# Shaping an antibody interface on a DUF982 protein

The target is a small DUF982 domain-containing protein from Rhizobiaceae, and the sequence here may be a single domain of it. The site is mostly helical, with leucines and alanine set among arginines, histidines and a glutamate. The binder is an antibody Fv, numbered sequentially along VH and along VL.

Target: MDPRYWSSCVHLRVPPNRLRKVRSTLQAAECLSEWPAAPGEAHLHAVRMCHAVLRHGAPRGVARDAFVLAAKEADIYMERRRRRRAN

Starting design: VH: EVQLVESGGGLVQPGGSLRLSCAASGFTYDNDSAHWVRQAPGKGLEWVAYIYFGTGNKYYADSVKGRFTISADTSKNTAYLQMNSLRAEDTAVYYCARDGIDEITDDYWIAYWGQGTLVTVSS VL: DIQMTQSPSSLSASVGDRVTITCRASQSIISYLAWYQQKPGKAPKLLIYSASTLQSGVPSRFSGSRSGTDFTLTISSLQPEDFATYYCQQHIMLPYTFGQGTKVEIK

Folding the sequences together gives this model.
Amino acid sequence: MDPRYWSSCVHLRVPPNRLRKVRSTLQAAECLSEWPAAPGEAHLHAVRMCHAVLRHGAPRGVARDAFVLAAKEADIYMERRRRRRAN
Amino acid sequence: EVQLVESGGGLVQPGGSLRLSCAASGFTYDNDSAHWVRQAPGKGLEWVAYIYFGTGNKYYADSVKGRFTISADTSKNTAYLQMNSLRAEDTAVYYCARDGIDEITDDYWIAYWGQGTLVTVSS
Amino acid sequence: DIQMTQSPSSLSASVGDRVTITCRASQSIISYLAWYQQKPGKAPKLLIYSASTLQSGVPSRFSGSRSGTDFTLTISSLQPEDFATYYCQQHIMLPYTFGQGTKVEIK
Repeated sequence: MDPRYWSSCVHLRVPPNRLRKVRSTLQAAECLSEWPAAPGEAHLHAVRMCHAVLRHGAPRGVARDAFVLAAKEADIYMERRRRRRAN
Repeated sequence: EVQLVESGGGLVQPGGSLRLSCAASGFTYDNDSAHWVRQAPGKGLEWVAYIYFGTGNKYYADSVKGRFTISADTSKNTAYLQMNSLRAEDTAVYYCARDGIDEITDDYWIAYWGQGTLVTVSS
Repeated sequence: DIQMTQSPSSLSASVGDRVTITCRASQSIISYLAWYQQKPGKAPKLLIYSASTLQSGVPSRFSGSRSGTDFTLTISSLQPEDFATYYCQQHIMLPYTFGQGTKVEIK
């Protein structure tokens, strides 16, 4: 459907109790358009990176990385369990 | 005033080649894009190709990938469409088009169109 | 790719009528939708971008609106010069895609 799907999604915890799973640059752009916090510098950067991927052919990873930073800025980023650590 | 002038259309046999040009004037911003959009006789609009002048990034409709190449000479504010291995279904009016831009909202939309140049691919 | 489904494919209306054309996106495009007018033998002309923003110089009888993935172009009082074909186009993601067009005939 959308060839800009990410290899790993981003998980959000949106107050009050909603969990969101973002799998693509287009989904990220939609989330950013209905942002639950006051937009900051990372939010604006994420919007621009999503547009760069969608309209100007930038690599999809730049949008994912920017979106993660925006989610951290808004304190809605949900850390997921990493791969198992070496013993 | 923004003006777009296409040239290079004409009659060509299947398998032939043509190069379209689109000269632009009246723009007041540097980082722009060019589009080619075509319209077969009696049919709707089909987006064909895109180039972003800032990076040279290019994108093509599946129907023309591998056969068409978009390019630009930014010193002349001119975009080009090299069309190879032409087929009857490529017969259309080819429009060059340019974006309107709102830097505050980071929004882009096709705002300006040339009058088109006709390409006819026929035996 | 994002498909744009436009309806109706044609309509006939009288001068002064309120005309509504709809366009549906196959997935979210937020508000990034443009409307174009094209008269026979002419290039398309931009009417509206970003769903509801009227291009400079376009008469105020044209308006656009969004409800989810459904978009509407409205002509509040049809004029003789509005005889044309109208296209929607999403401008959020390459490849850009157009609706199939709506031919408006004045009768």

Every structure and binding outcome here comes from a prediction model, not from measurement. Each variant is compared with the baseline, the best design up to that point.

## CDR-L1 beside target Leu26 and Glu30

Consider VL S28T, which is predicted to improve binding. Ser28 hydrogen-bonds to target Glu30. Threonine keeps that bond and adds packing against target Leu26 and Glu30, plausibly through its extra methyl group. CDR-H3 also gains contacts with target Leu44, Arg48 and His51, while a few others fade, so the benefit may not be purely local. Thr28 joins the baseline.

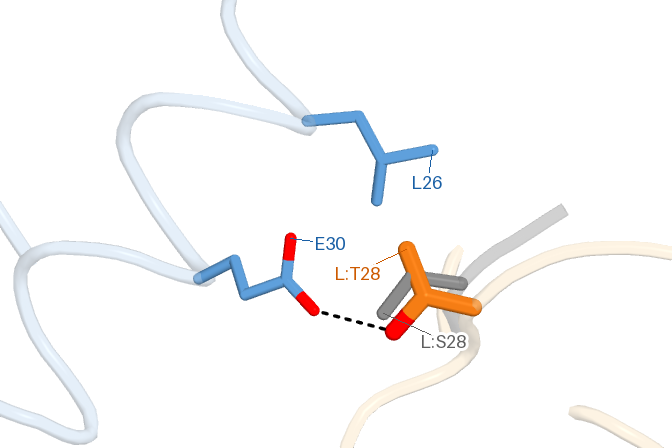
VL S28T beside target Leu26 and Glu30, with the old side chain gray, the new one orange and target residues blue. These views use one predicted model apiece and draw its polar contacts as dashes; the text goes by what most predictions agree on, which may be fewer bonds.

Next door, VL I29V gives a predicted affinity about level with the baseline. Neither side chain makes steady contact with the target, which may be why the trim matters little. Ile29 stays.

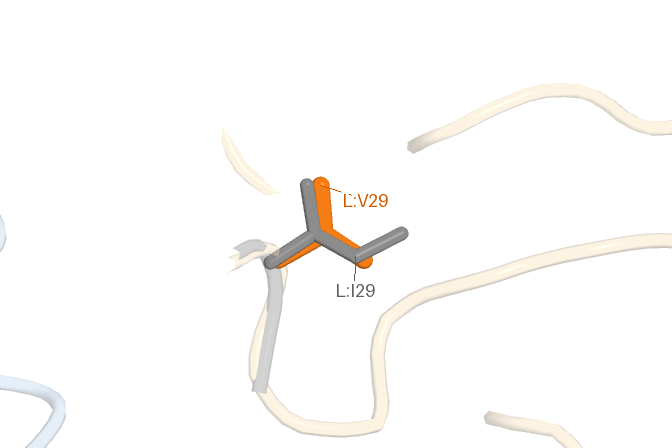
VL I29V, with no target residue near enough to draw.

## The VH loops around target Arg55 and His56

Let's talk about VH N57D, which hurts predicted binding badly. Asn57, in CDR-H2, hydrogen-bonds to the backbone of target His56. With aspartate, the model cannot place the binder confidently, leaving no new contacts to inspect. One possible reason is that asparagine can donate a hydrogen bond to a backbone carbonyl, while charged aspartate cannot.

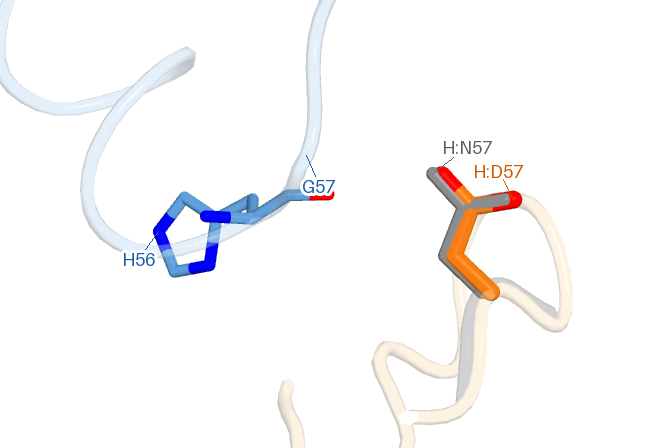
VH N57D laid onto the earlier design's pose, near target His56 and Gly57.

After VH D107E, the binder is expected to bind about as before. Asp107, in CDR-H3, rests against target His51 and forms a salt bridge with target Arg55. The longer glutamate keeps touching His51 but gives up the bridge, which VH Asp99 takes over. That handoff may explain the even result. Asp107 stays.

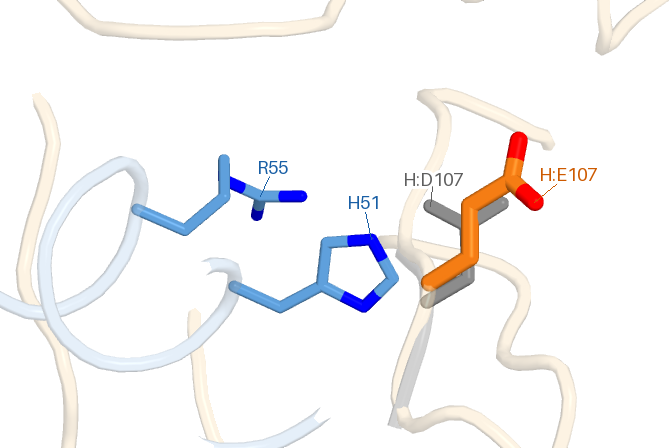
VH D107E with target His51 and Arg55.

## The VL loops along the helices

With VL I30K in place, the binder is predicted to fall far below the baseline. Ile30 packs against target Ala29 and Glu30, whereas the lysine variant has no reliable modelled pose. A positive charge near Glu30 might look attractive, but this spot seems to prefer a compact, nonpolar side chain.

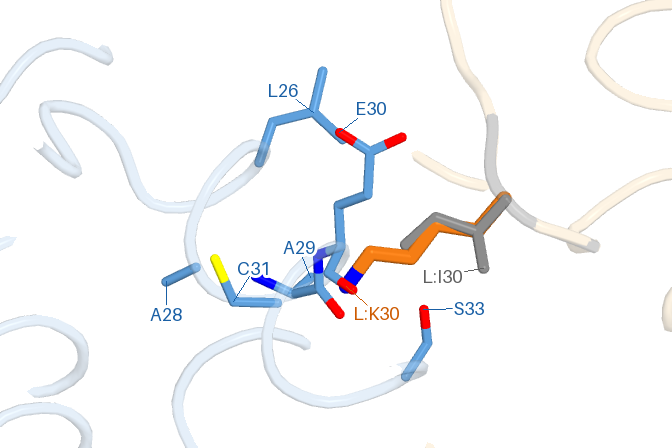
VL I30K laid onto the earlier design's pose, near target Leu26, Ala29, Glu30 and Ser33.

Consider VL L94Q, which tends to strengthen binding in the model. Leu94, in CDR-L3, lies against target Arg55 and makes a backbone hydrogen bond with target Leu54. Glutamine holds no steady contact in this variant, so local contacts don't explain the gain. Elsewhere, VH Tyr59 picks up a bond to the target His56 backbone and VH Tyr108 settles against Arg55, which suggests an indirect effect. Gln94 is carried forward.

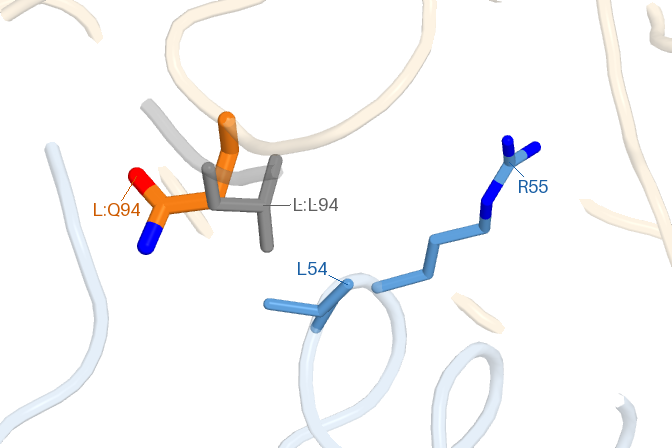
VL L94Q with target Leu54 and Arg55.

Variant VL Y32L lowers predicted affinity sharply. Tyr32 both hydrogen-bonds to target His51 and packs against it. Leucine, with no ring and no hydroxyl, loses its hold on the target. New VH contacts with target Arg55 appear but apparently cannot compensate.

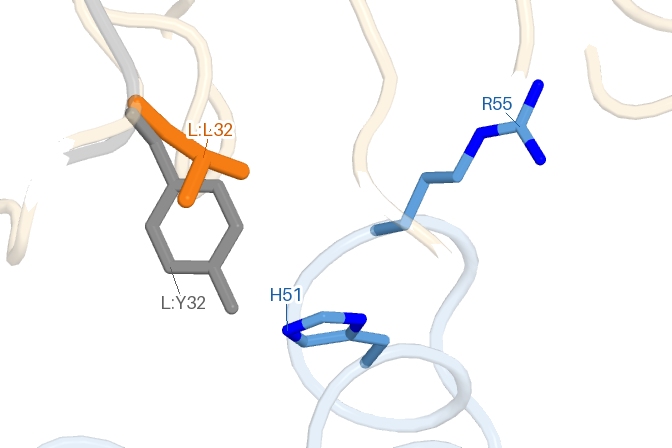
VL Y32L with target His51 and Arg55.

## The patches at target Leu44 and Ala29

Let's talk about VH I104Y, which leaves predicted binding about where it was. Isoleucine and tyrosine both pack on target Leu44 and bond to target Arg48 through their backbone. The position seems to have room for a ring without rewarding it, and Ile104 stays.

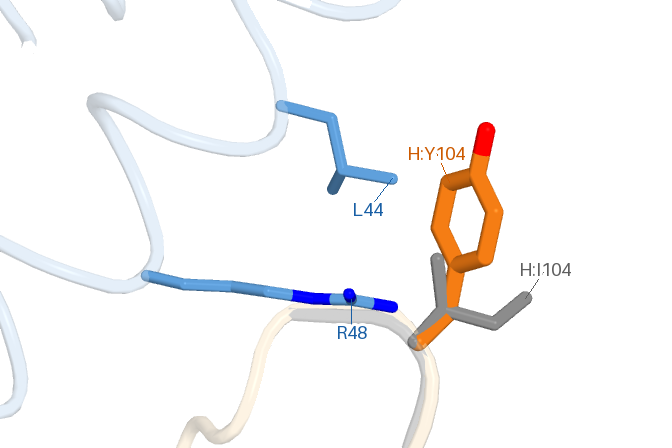
VH I104Y with target Leu44 and Arg48.

After VL I30V, the binder is predicted to bind much as the baseline does. Valine preserves the packing on target Ala29 and Glu30, and VL Arg66 gains a salt bridge to Glu30. Set beside the lysine result, this supports a preference for a branched, nonpolar residue. Ile30 stays.

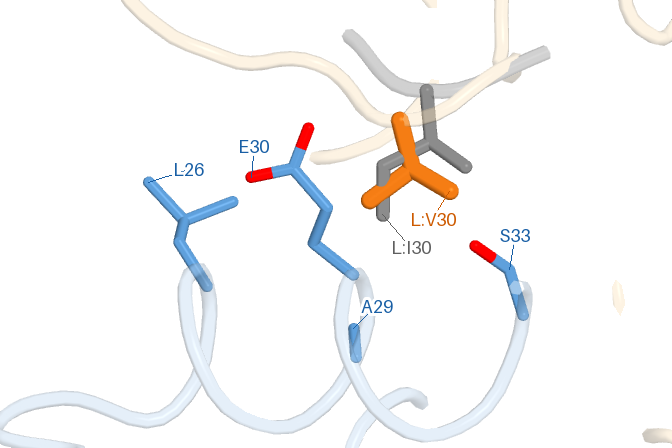
VL I30V with target Leu26, Ala29, Glu30 and Ser33.

With VH T105N in place, the binder underperforms the baseline in the prediction. Thr105 packs on target Val47 and bonds to target His51 through its backbone, while asparagine only grazes His51. Neighboring VH Ile104 also loses its contacts with target Leu44 and Arg48. Threonine's branched shape may help seat this whole stretch of CDR-H3.

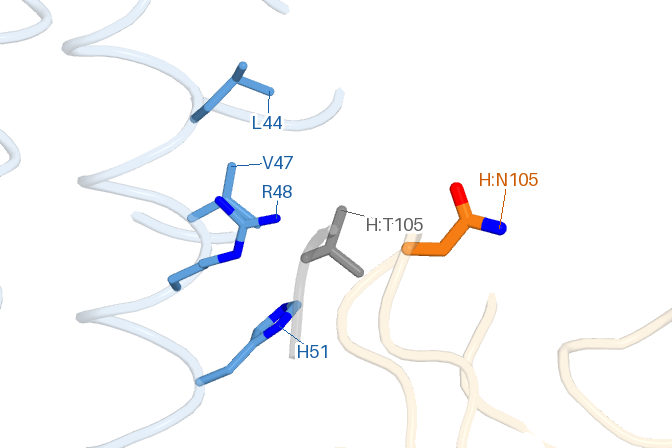
VH T105N with target Leu44, Val47, Arg48 and His51.

## The flanks at target His56 and Leu26

Consider VH Y52D, which is expected to weaken binding greatly. Tyr52 packs against target His56. Aspartate still touches that histidine and even adds a hydrogen bond, so the contacts don't account for the drop. The cost of partly burying a short, charged side chain is one possibility.

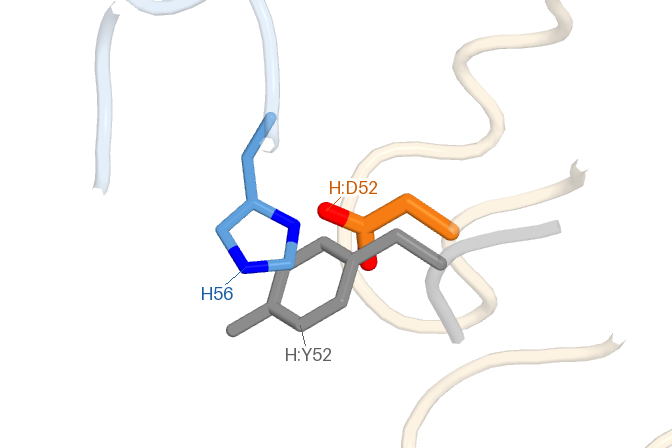
VH Y52D with target His56.

Variant VL T28H brings a large fall in predicted affinity. Histidine keeps the hydrogen bond to target Glu30 and packs against it, but loses threonine's contact with target Leu26. VL Met93 lets go of Leu26 as well. Serine, threonine and histidine all bond to Glu30, so threonine's advantage probably lies in its small size and its fit against Leu26.

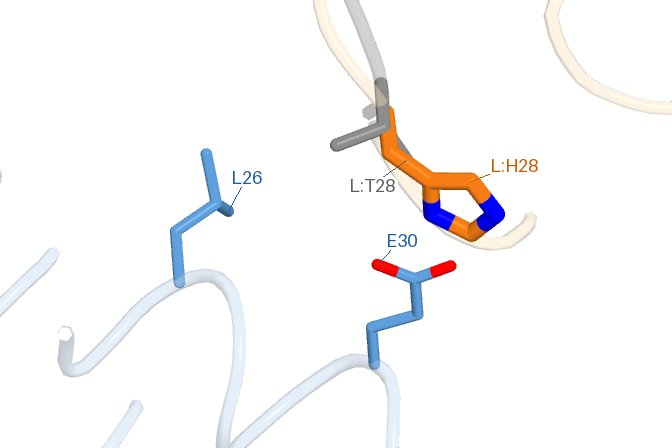
VL T28H with target Leu26 and Glu30.

## The residues surrounding target Leu54 to His56

Let's talk about VH Y108D, which helps predicted binding. Tyr108 lies against target Arg55 and His56, with a backbone hydrogen bond to Arg55. Aspartate keeps that bond and trades the packing for a salt bridge to Arg55, and the VL Ile92 backbone regains a bond to the same arginine. Pairing the charge appears to be worth more than covering it with a ring. Asp108 enters the baseline.

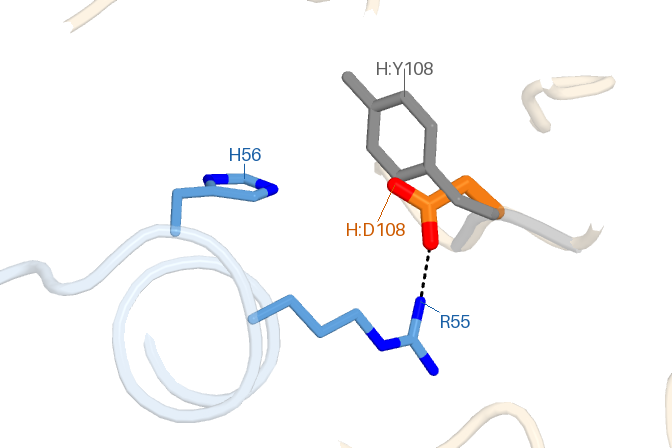
VH Y108D with target Arg55 and His56.

After VL I92T, the binder is predicted to bind more loosely. Ile92 packs on both target Leu26 and Leu54. Threonine retains the backbone bond to target Arg55 but touches neither leucine, probably because it is too small and polar to span them.

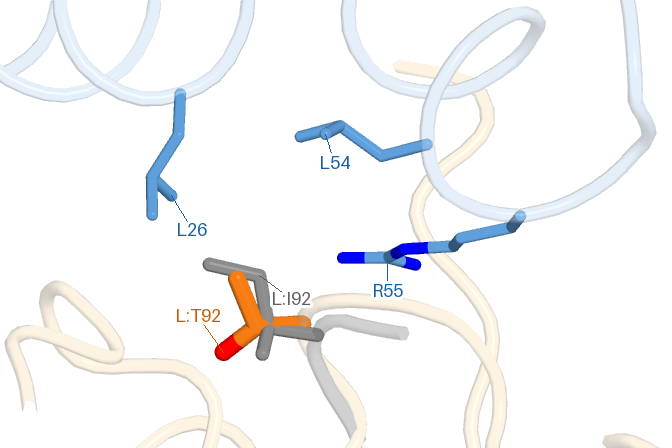
VL I92T with target Leu26, Leu54 and Arg55.

With VH Y52R in place, the binder roughly matches the baseline in the model. Arginine packs on target His56 as tyrosine does, so an aromatic ring isn't essential and charge as such is tolerated. The trouble with aspartate may instead be its short reach or its negative sign. Tyr52 stays.

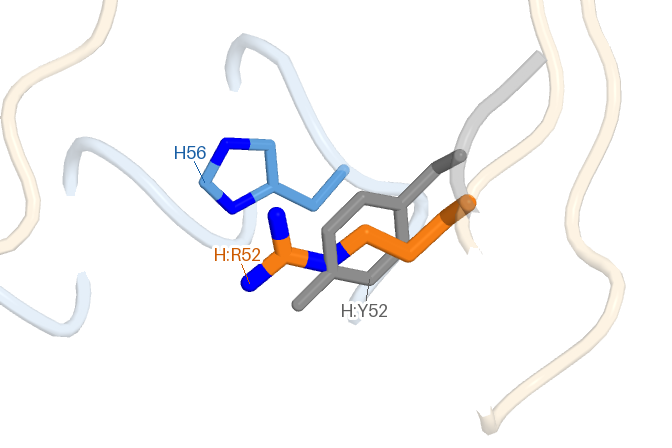
VH Y52R with target His56.

Consider VL Y96D, which tends to worsen predicted binding. Tyr96 only brushes target Arg55, and aspartate forms a salt bridge with it. However, VH Asp107 loses its own bridge, VH Asp108 loses its backbone bond to Arg55, and VH Thr105 loses its bond to target His51. The added acid seems to compete for an arginine that is already well paired.

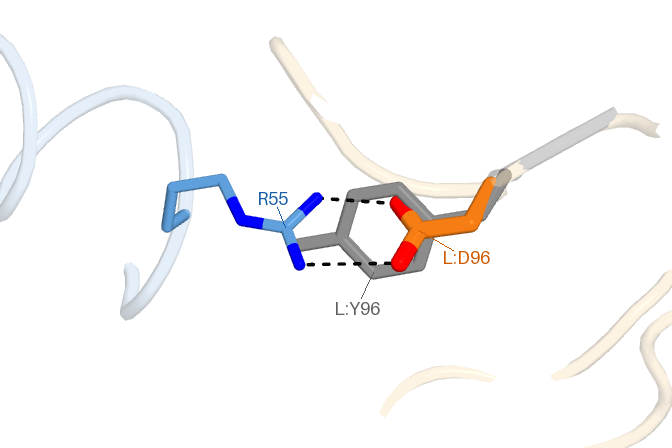
VL Y96D with target Arg55.

## The whole interface

The best design combines VL S28T + VL L94Q + VH Y108D. It is predicted to bind far better than the starting design, with a confidently modelled interface. In this complex, VL Gln94 does reach the target, resting against Arg55 and bonding to its backbone.

Final design: VH: EVQLVESGGGLVQPGGSLRLSCAASGFTYDNDSAHWVRQAPGKGLEWVAYIYFGTGNKYYADSVKGRFTISADTSKNTAYLQMNSLRAEDTAVYYCARDGIDEITDDDWIAYWGQGTLVTVSS VL: DIQMTQSPSSLSASVGDRVTITCRASQTIISYLAWYQQKPGKAPKLLIYSASTLQSGVPSRFSGSRSGTDFTLTISSLQPEDFATYYCQQHIMQPYTFGQGTKVEIK

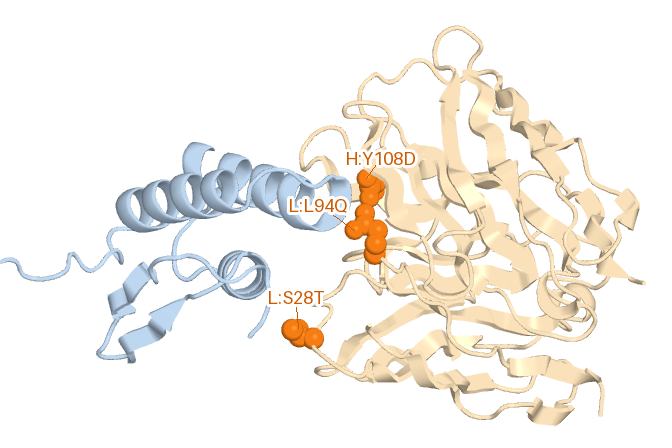
The final complex, with the target pale blue, the binder pale orange and side chains that differ from the start as orange spheres.

The predictions favor a binder organized around target Arg55, with acids at VH 107 and 108 and backbone hydrogen bonds from CDR-H3 and CDR-L3. They prefer glutamine to leucine at VL 94, and tyrosine at VL 32 to hold target His51. Target His56 suits a large side chain at VH 52, either tyrosine or arginine, and asparagine at VH 57.

Along the helices, the model favors branched side chains: threonine at VL 28 for target Leu26 and Glu30, isoleucine or valine at VL 30 for target Ala29, isoleucine at VL 92 across target Leu26 and Leu54, and threonine at VH 105. VH 104 accepts isoleucine or tyrosine against target Leu44.

The predictions argue against aspartate at VH 52, VH 57 or VL 96, lysine at VL 30, histidine at VL 28, and leucine at VL 32. They also disfavor giving up nonpolar packing at VL 92 or VH 105. On this surface, a new hydrogen bond or salt bridge is no guarantee of better predicted binding, especially when it displaces contacts already in place.